The target is a DUF4376 domain-containing protein from Pseudomonadota.

Target sequence: MGWKNVKDHYRITHIVQVVTDAICIGSPYVYNLIEISLDGRILKRYDERRNEHLERIMREMDADLDVLKRLVQAPDIFANSITVYTWEGAKILEKQCEVFGWPNVTHDGCLMYKNTFSLDKAEVISWAKISAERGVKNAQEVLNRHQKQLQESQEYLDACRLQLDALSADYPENE

Starting minibinder sequence: MTDVEEIEDIMLEPDYVYMDADALSNETKDPEVKKLAEEIMQGIHNIMRPFARIKAIYEAREAQ

Structure prediction before any mutation:
Amino acid sequence: MGWKNVKDHYRITHIVQVVTDAICIGSPYVYNLIEISLDGRILKRYDERRNEHLERIMREMDADLDVLKRLVQAPDIFANSITVYTWEGAKILEKQCEVFGWPNVTHDGCLMYKNTFSLDKAEVISWAKISAERGVKNAQEVLNRHQKQLQESQEYLDACRLQLDALSADYPENE
Amino acid sequence: MTDVEEIEDIMLEPDYVYMDADALSNETKDPEVKKLAEEIMQGIHNIMRPFARIKAIYEAREAQ
Repeated sequence: MGWKNVKDHYRITHIVQVVTDAICIGSPYVYNLIEISLDGRILKRYDERRNEHLERIMREMDADLDVLKRLVQAPDIFANSITVYTWEGAKILEKQCEVFGWPNVTHDGCLMYKNTFSLDKAEVISWAKISAERGVKNAQEVLNRHQKQLQESQEYLDACRLQLDALSADYPENE
Repeated sequence: MTDVEEIEDIMLEPDYVYMDADALSNETKDPEVKKLAEEIMQGIHNIMRPFARIKAIYEAREAQ
């Protein structure tokens, strides 16, 4: 995927990354102000809005959509290949980058967040384990609350059954 | 301009101020400037969370 080809050709100063199989142009929080598909089609547009540079990018892409398609489909060329690690769920992932660290992007287009990417695999494994331990603690707390609610519901049911039994025993004539 | 587009444009500038503050914190040789730049970064994180929640609310309305 040619995210770097697109960034360089249109002189994009915004962050260009790959999210969910699309080239996304924006900022860390608003990552997808412009979206371009794997086959070079514009999926999300930035038209008649405040940012003049994003509008320029839209105009240049519209001027020749065949160029855009070729940039996306051509392989990117990278000057450096530095190994970096991150994690996803229970998997430690190995990736390559030209320049390590946020706000730079890996060869495959991932924005390197400071708390999830490291040159040190052992550090990433440690972060992944801490994250999973936090998840276990949070899930246990949720389970404990549900168990308490279940116990309270059971006690209420039992109380209602006792009340019904007493009424049935003392006033059988209306059954 | 939709409500989602408006909130996105509002969020864009603080997001880039965060990036500028990060660059300053890495380039400065003055430890007080570094500390202040990091405080700016934290402050922007704090305001961006509510903006992201507003965006999510607007996105849900537009998906209806």

All structures and binding outcomes here are computed predictions, and none has been measured.

The first candidate carries the binder mutation Asp15→Asn, and the modelled interaction gets much weaker. On helix 1, Asp15 lies against the target's Ser27, Pro28 and Tyr29, hydrogen bonding to Ser27 and the backbone of Tyr29. With Asn, the binder cannot be placed reliably. Since the two side chains are similar in size, this loop probably needs a carboxylate, with both oxygens able to accept hydrogen bonds. The starting design remains the running best.

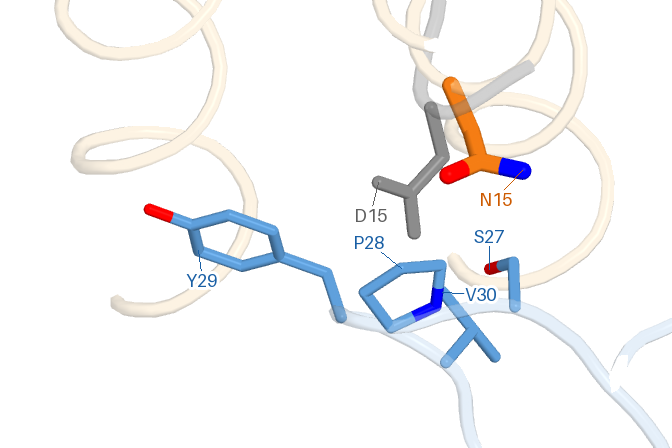
Asp15→Asn laid onto the earlier pose, with the old side chain gray, the new one orange and target Ser27, Pro28, Tyr29 and Val30 blue. The close-ups each come from a single predicted structure, whose polar contacts are dashed; the text goes by what most predictions agree on, which may be fewer bonds.

Asp22→Gly, further along helix 1, is predicted to be harmless. Gly gives up a salt bridge to target Lys114 and most of the contact with target Trp102. New contacts nearby, including binder Met41 against Trp102, may compensate. The mutation is not kept.

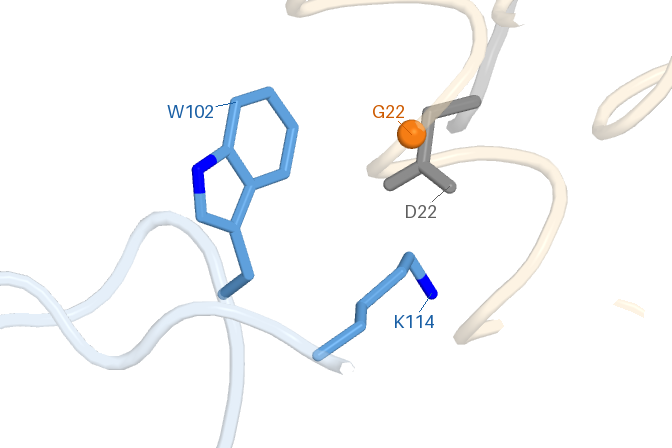
Asp22→Gly beside target Trp102 and Lys114.

With Asp22→Asn, the modelled interaction gets stronger. Asn still rests against target Trp102 and replaces the salt bridge to target Lys114 with a hydrogen bond. A neutral amide may sit more comfortably beside the aromatic ring while still offering the lysine a partner. This candidate becomes the running best.

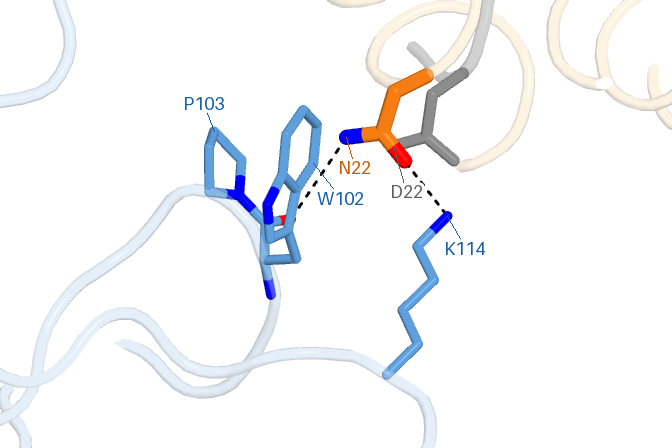
Asp22→Asn with target Trp102, Pro103 and Lys114.

Lys55→Thr, on helix 2, is predicted to be harmful and is dropped. Lys55 only grazes target Val30, and Thr makes no lasting contact, so the contacts do little to explain the loss.

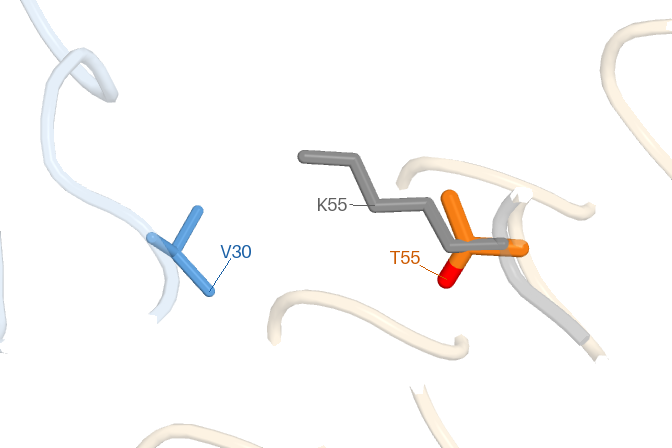
Lys55→Thr near target Val30.

Glu8→Trp + Tyr16→Ser makes the modelled interaction much weaker. In the running best, binder Glu8 forms salt bridges with target Lys44 and Arg49 and leans on Val30 and Leu33, while binder Tyr16 hydrogen bonds to target His14 and Asn51. With both helix 1 residues replaced, no dependable binding arrangement emerges. Losing the salt bridges is a plausible cause, but the two mutations cannot be separated here, and neither is kept.

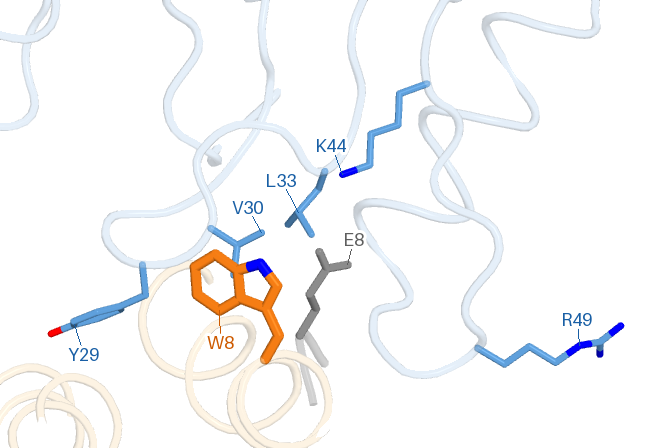
Glu8→Trp among target Tyr29, Val30, Leu33, Lys44 and Arg49.

Glu5→Lys is predicted to be very harmful. Near the start of helix 1, Glu5 lies against target Arg49 and hydrogen bonds to it through its own backbone. The Lys candidate has no reliable placement, perhaps because it brings a positive charge up to the target's Arg49 and Arg50. Glu5 stays.

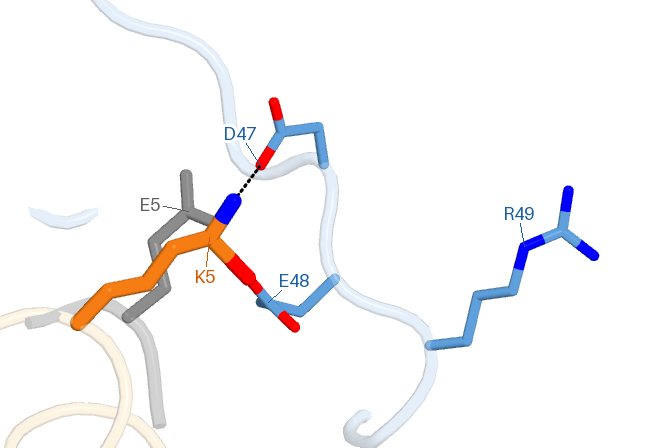
Glu5→Lys with target Asp47, Glu48 and Arg49.

Tyr18→Val leaves the modelled interaction about the same. The Tyr ring on helix 1 rests against target Trp102, whereas the shorter Val only skims Trp102 and Pro28. The ring therefore seems dispensable, but the running best does not change.

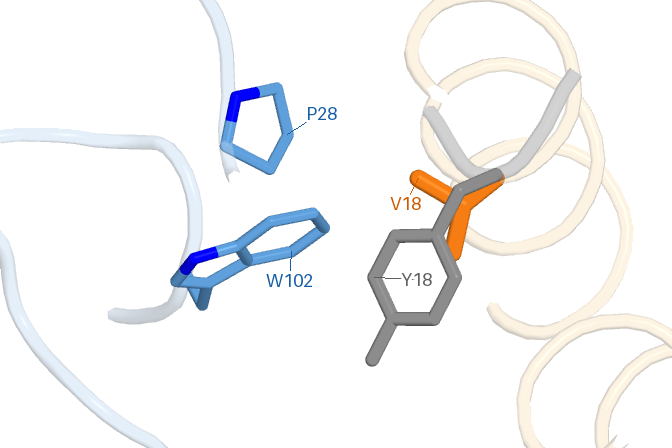
Tyr18→Val beside target Pro28 and Trp102.

Met41→Glu + Ala52→Met, both on helix 2, is predicted to be helpful. Met41 hardly reaches target Lys114, while Glu forms a salt bridge with it. Ala52 has no steady partner, while the longer Met reaches the ring of target Tyr29. Binder Tyr18 also gains contact with target Pro28, and binder Met11 loses its contact with Tyr29. The charge pair, the added nonpolar contact or both could account for the gain, and both mutations enter the running best.

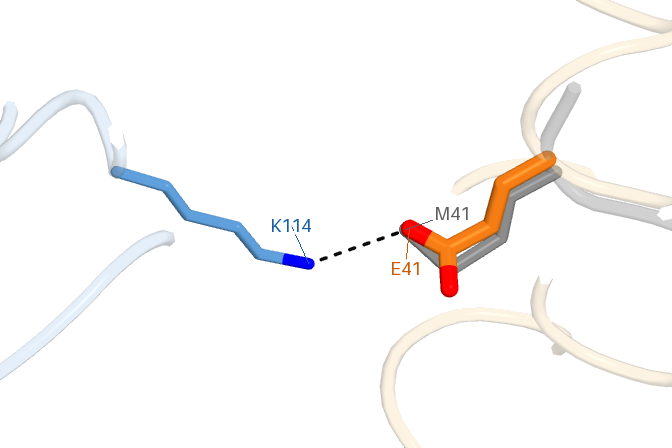
Met41→Glu with target Lys114.

With Asn22→Trp, the modelled interaction gets far weaker. The compact Asn fits against target Trp102, but the Trp candidate cannot be positioned with confidence. There is probably too little room for a second indole beside this target loop. Asn22 is retained.

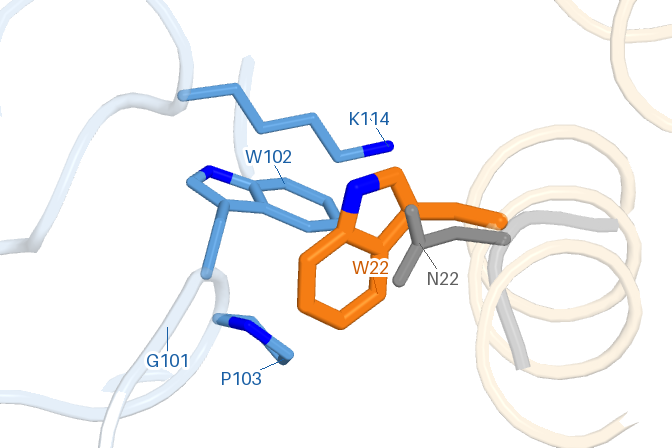
Asn22→Trp laid onto the earlier pose, with target Gly101, Trp102, Pro103 and Lys114.

Ile10→Asp + Met11→Leu, on helix 1, weakens the modelled interaction. Asp10 forms a salt bridge with target Arg50, which Ile only brushes, and Leu11 touches target Val30 as Met does. However, binder Asp9 no longer rests against Arg50. The contacts do not show which mutation is responsible, but an extra salt bridge evidently does not guarantee a better prediction. The pair is dropped.

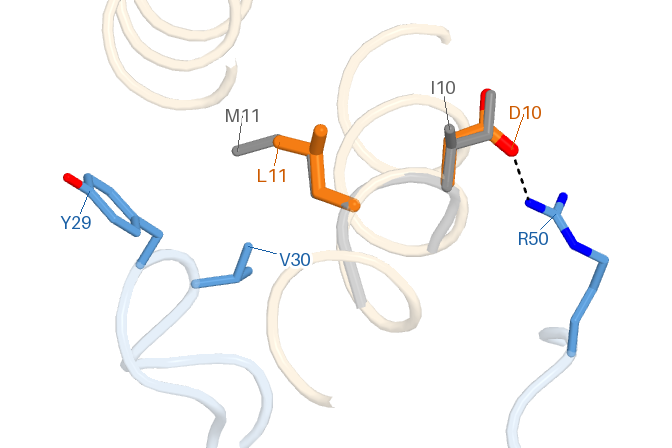
Ile10→Asp + Met11→Leu with target Tyr29, Val30 and Arg50.

Lys55→Tyr is predicted to be harmless, with no gain to carry forward. Like Lys, Tyr grazes target Val30, and it adds only glancing contact with target Asn32 and Lys44. Position 55 thus seems not to need a positive charge. The earlier loss with Thr might instead reflect its shorter reach or its β-branched shape, which suits helices less well.

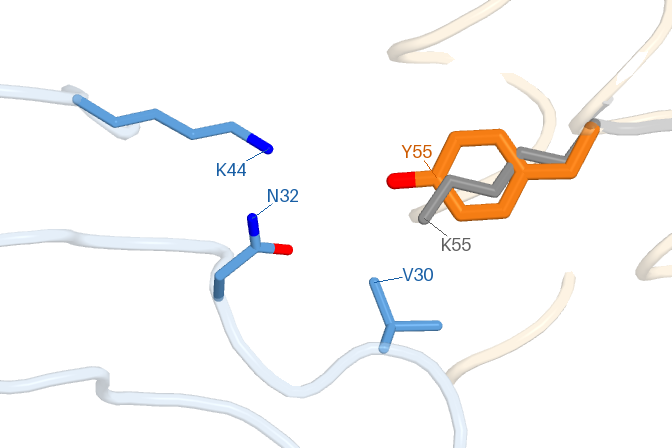
Lys55→Tyr near target Val30, Asn32 and Lys44.

Asn22→Tyr is predicted to be very harmful. Asn sits against target Trp102, while Tyr leaves the binder without a trustworthy fit. With Gly tolerated, Asn favored over Asp, and both aromatic residues strongly disfavored, a size limit is the simplest reading of this position. The running best is unchanged.

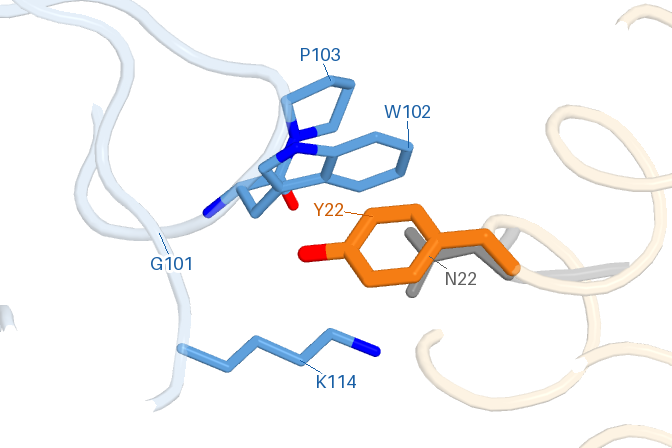
Asn22→Tyr laid onto the earlier pose, with target Gly101, Trp102, Pro103 and Lys114.

Met19→Val makes little difference to the modelled interaction. From helix 1, Met spans target Ile15, Pro28 and Pro103, while Val reaches only Pro28. The extra reach apparently adds little, although Met19 stays in the running best.

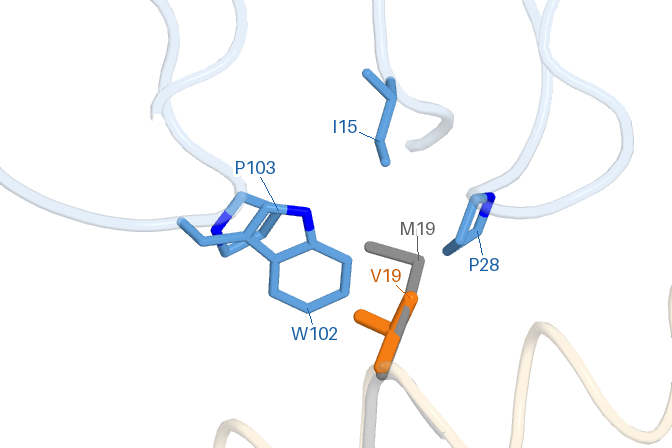
Met19→Val among target Ile15, Pro28, Trp102 and Pro103.

Glu5→Gln + Tyr16→Asp is predicted to be harmless. Gln5 preserves both the backbone hydrogen bond and the close contact with target Arg49. Asp16 loses Tyr's hydrogen bonds to target His14 and Asn51 and finds no steady replacement, while binder Met19 gains contact with target Trp102. Unless the mutations offset each other, neither the charge at position 5 nor the ring at 16 is essential. That points toward Glu8→Trp as the likelier problem in the earlier pair. Neither mutation is adopted.

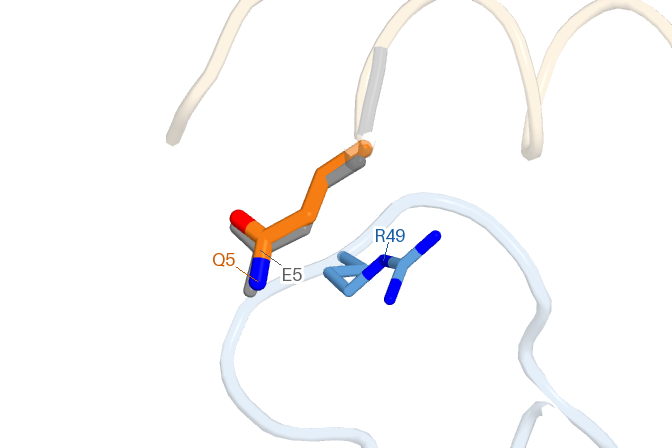
Glu5→Gln beside target Arg49.

With Tyr18→Leu, the modelled interaction gets stronger. In the running best, Tyr18 touches target Pro28 and Trp102. Leu keeps both and adds target Tyr29. A medium-sized aliphatic side chain seems to fit between these two target loops better than a flat ring, whereas Val, tried on an earlier design, may be too short. Leu18 joins the running best.

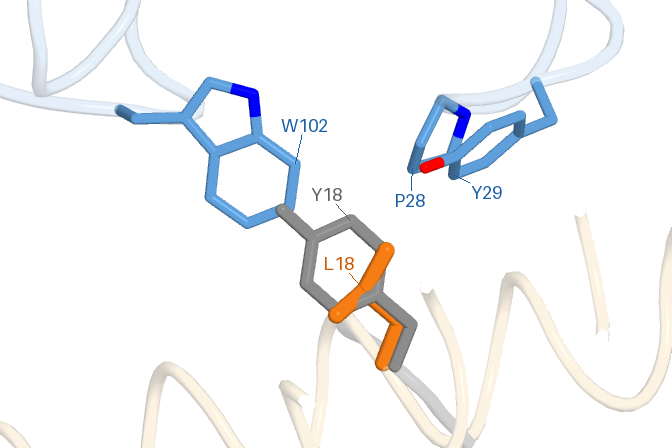
Tyr18→Leu with target Pro28, Tyr29 and Trp102.

Glu5→Pro + Leu18→Glu greatly weakens the modelled interaction. Pro5 touches target Arg50 instead of Arg49 and loses the backbone hydrogen bond. Binder Met1 also leaves Arg49, and binder Asp9 loses its hydrogen bond to the Arg50 backbone. Glu18 retains only target Trp102. Proline may reshape the start of helix 1, and a carboxylate probably suits the nonpolar patch poorly, so either could be responsible. Both are discarded.

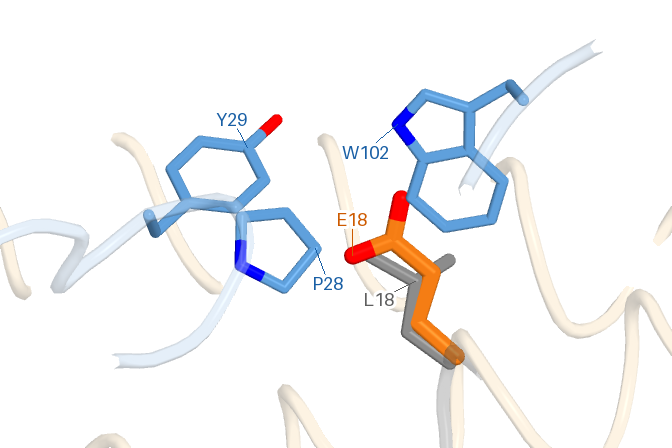
Leu18→Glu with target Pro28, Tyr29 and Trp102.

Glu5→Val + Met48→Ile is predicted to be very harmful. Val5 keeps the contacts with target Arg49, and Ile48 on helix 2 still meets target Tyr29, although binder Asp9 again loses its hydrogen bond to the backbone of target Arg50. These small changes do not readily explain so large a drop. Both new residues are β-branched and might unsettle their helices, but neither is tested alone. The pair is not kept.

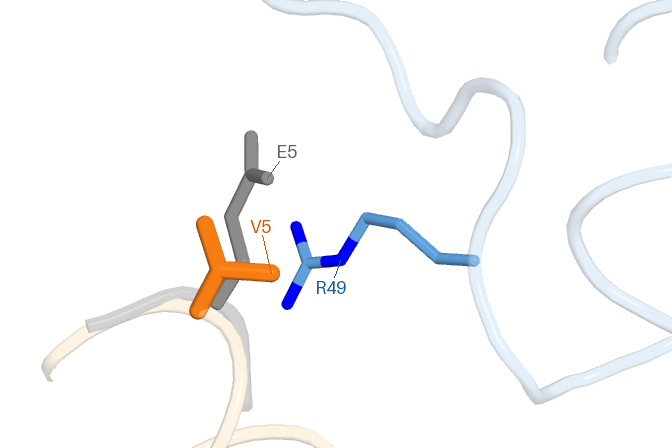
Glu5→Val beside target Arg49.

The best design overall carries Tyr18→Leu + Asp22→Asn + Met41→Glu + Ala52→Met. Its modelled interaction is much stronger than that of the starting design, and its interface is predicted with confidence.

Final sequence: MTDVEEIEDIMLEPDYVLMDANALSNETKDPEVKKLAEEIEQGIHNIMRPFMRIKAIYEAREAQ

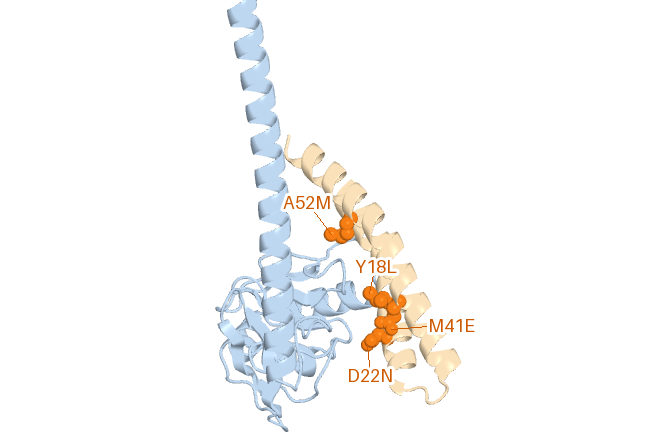
The whole final complex, with the target pale blue, the binder pale orange and the side chains that differ from the start as orange spheres.

The predictions favor a binder whose first helix presents acidic residues to the target's loops. The clearest requirement is binder Asp15 against target Ser27 to Tyr29, where even Asn is a poor substitute. Binder Glu8 and Asp9 pair with the basic patch around target Lys44 and Arg49, though neither is tested alone. Further along, the preference is for a medium-sized aliphatic residue, Leu, at binder position 18 and a small neutral amide, Asn, at 22, both against target Trp102. On helix 2, Glu41 and Met52 are favored as a pair, the first meeting target Lys114 and the second joining binder His45 and Met48 around target Tyr29.

Binder positions 16 and 19 appear more forgiving. The predictions argue against bulky aromatics at 22, Lys at 5 and Thr at 55. With less certainty, because the mutations come in pairs, they also disfavor Trp at 8, Pro or Val at 5, Glu at 18, Ile at 48, and Asp10 combined with Leu11.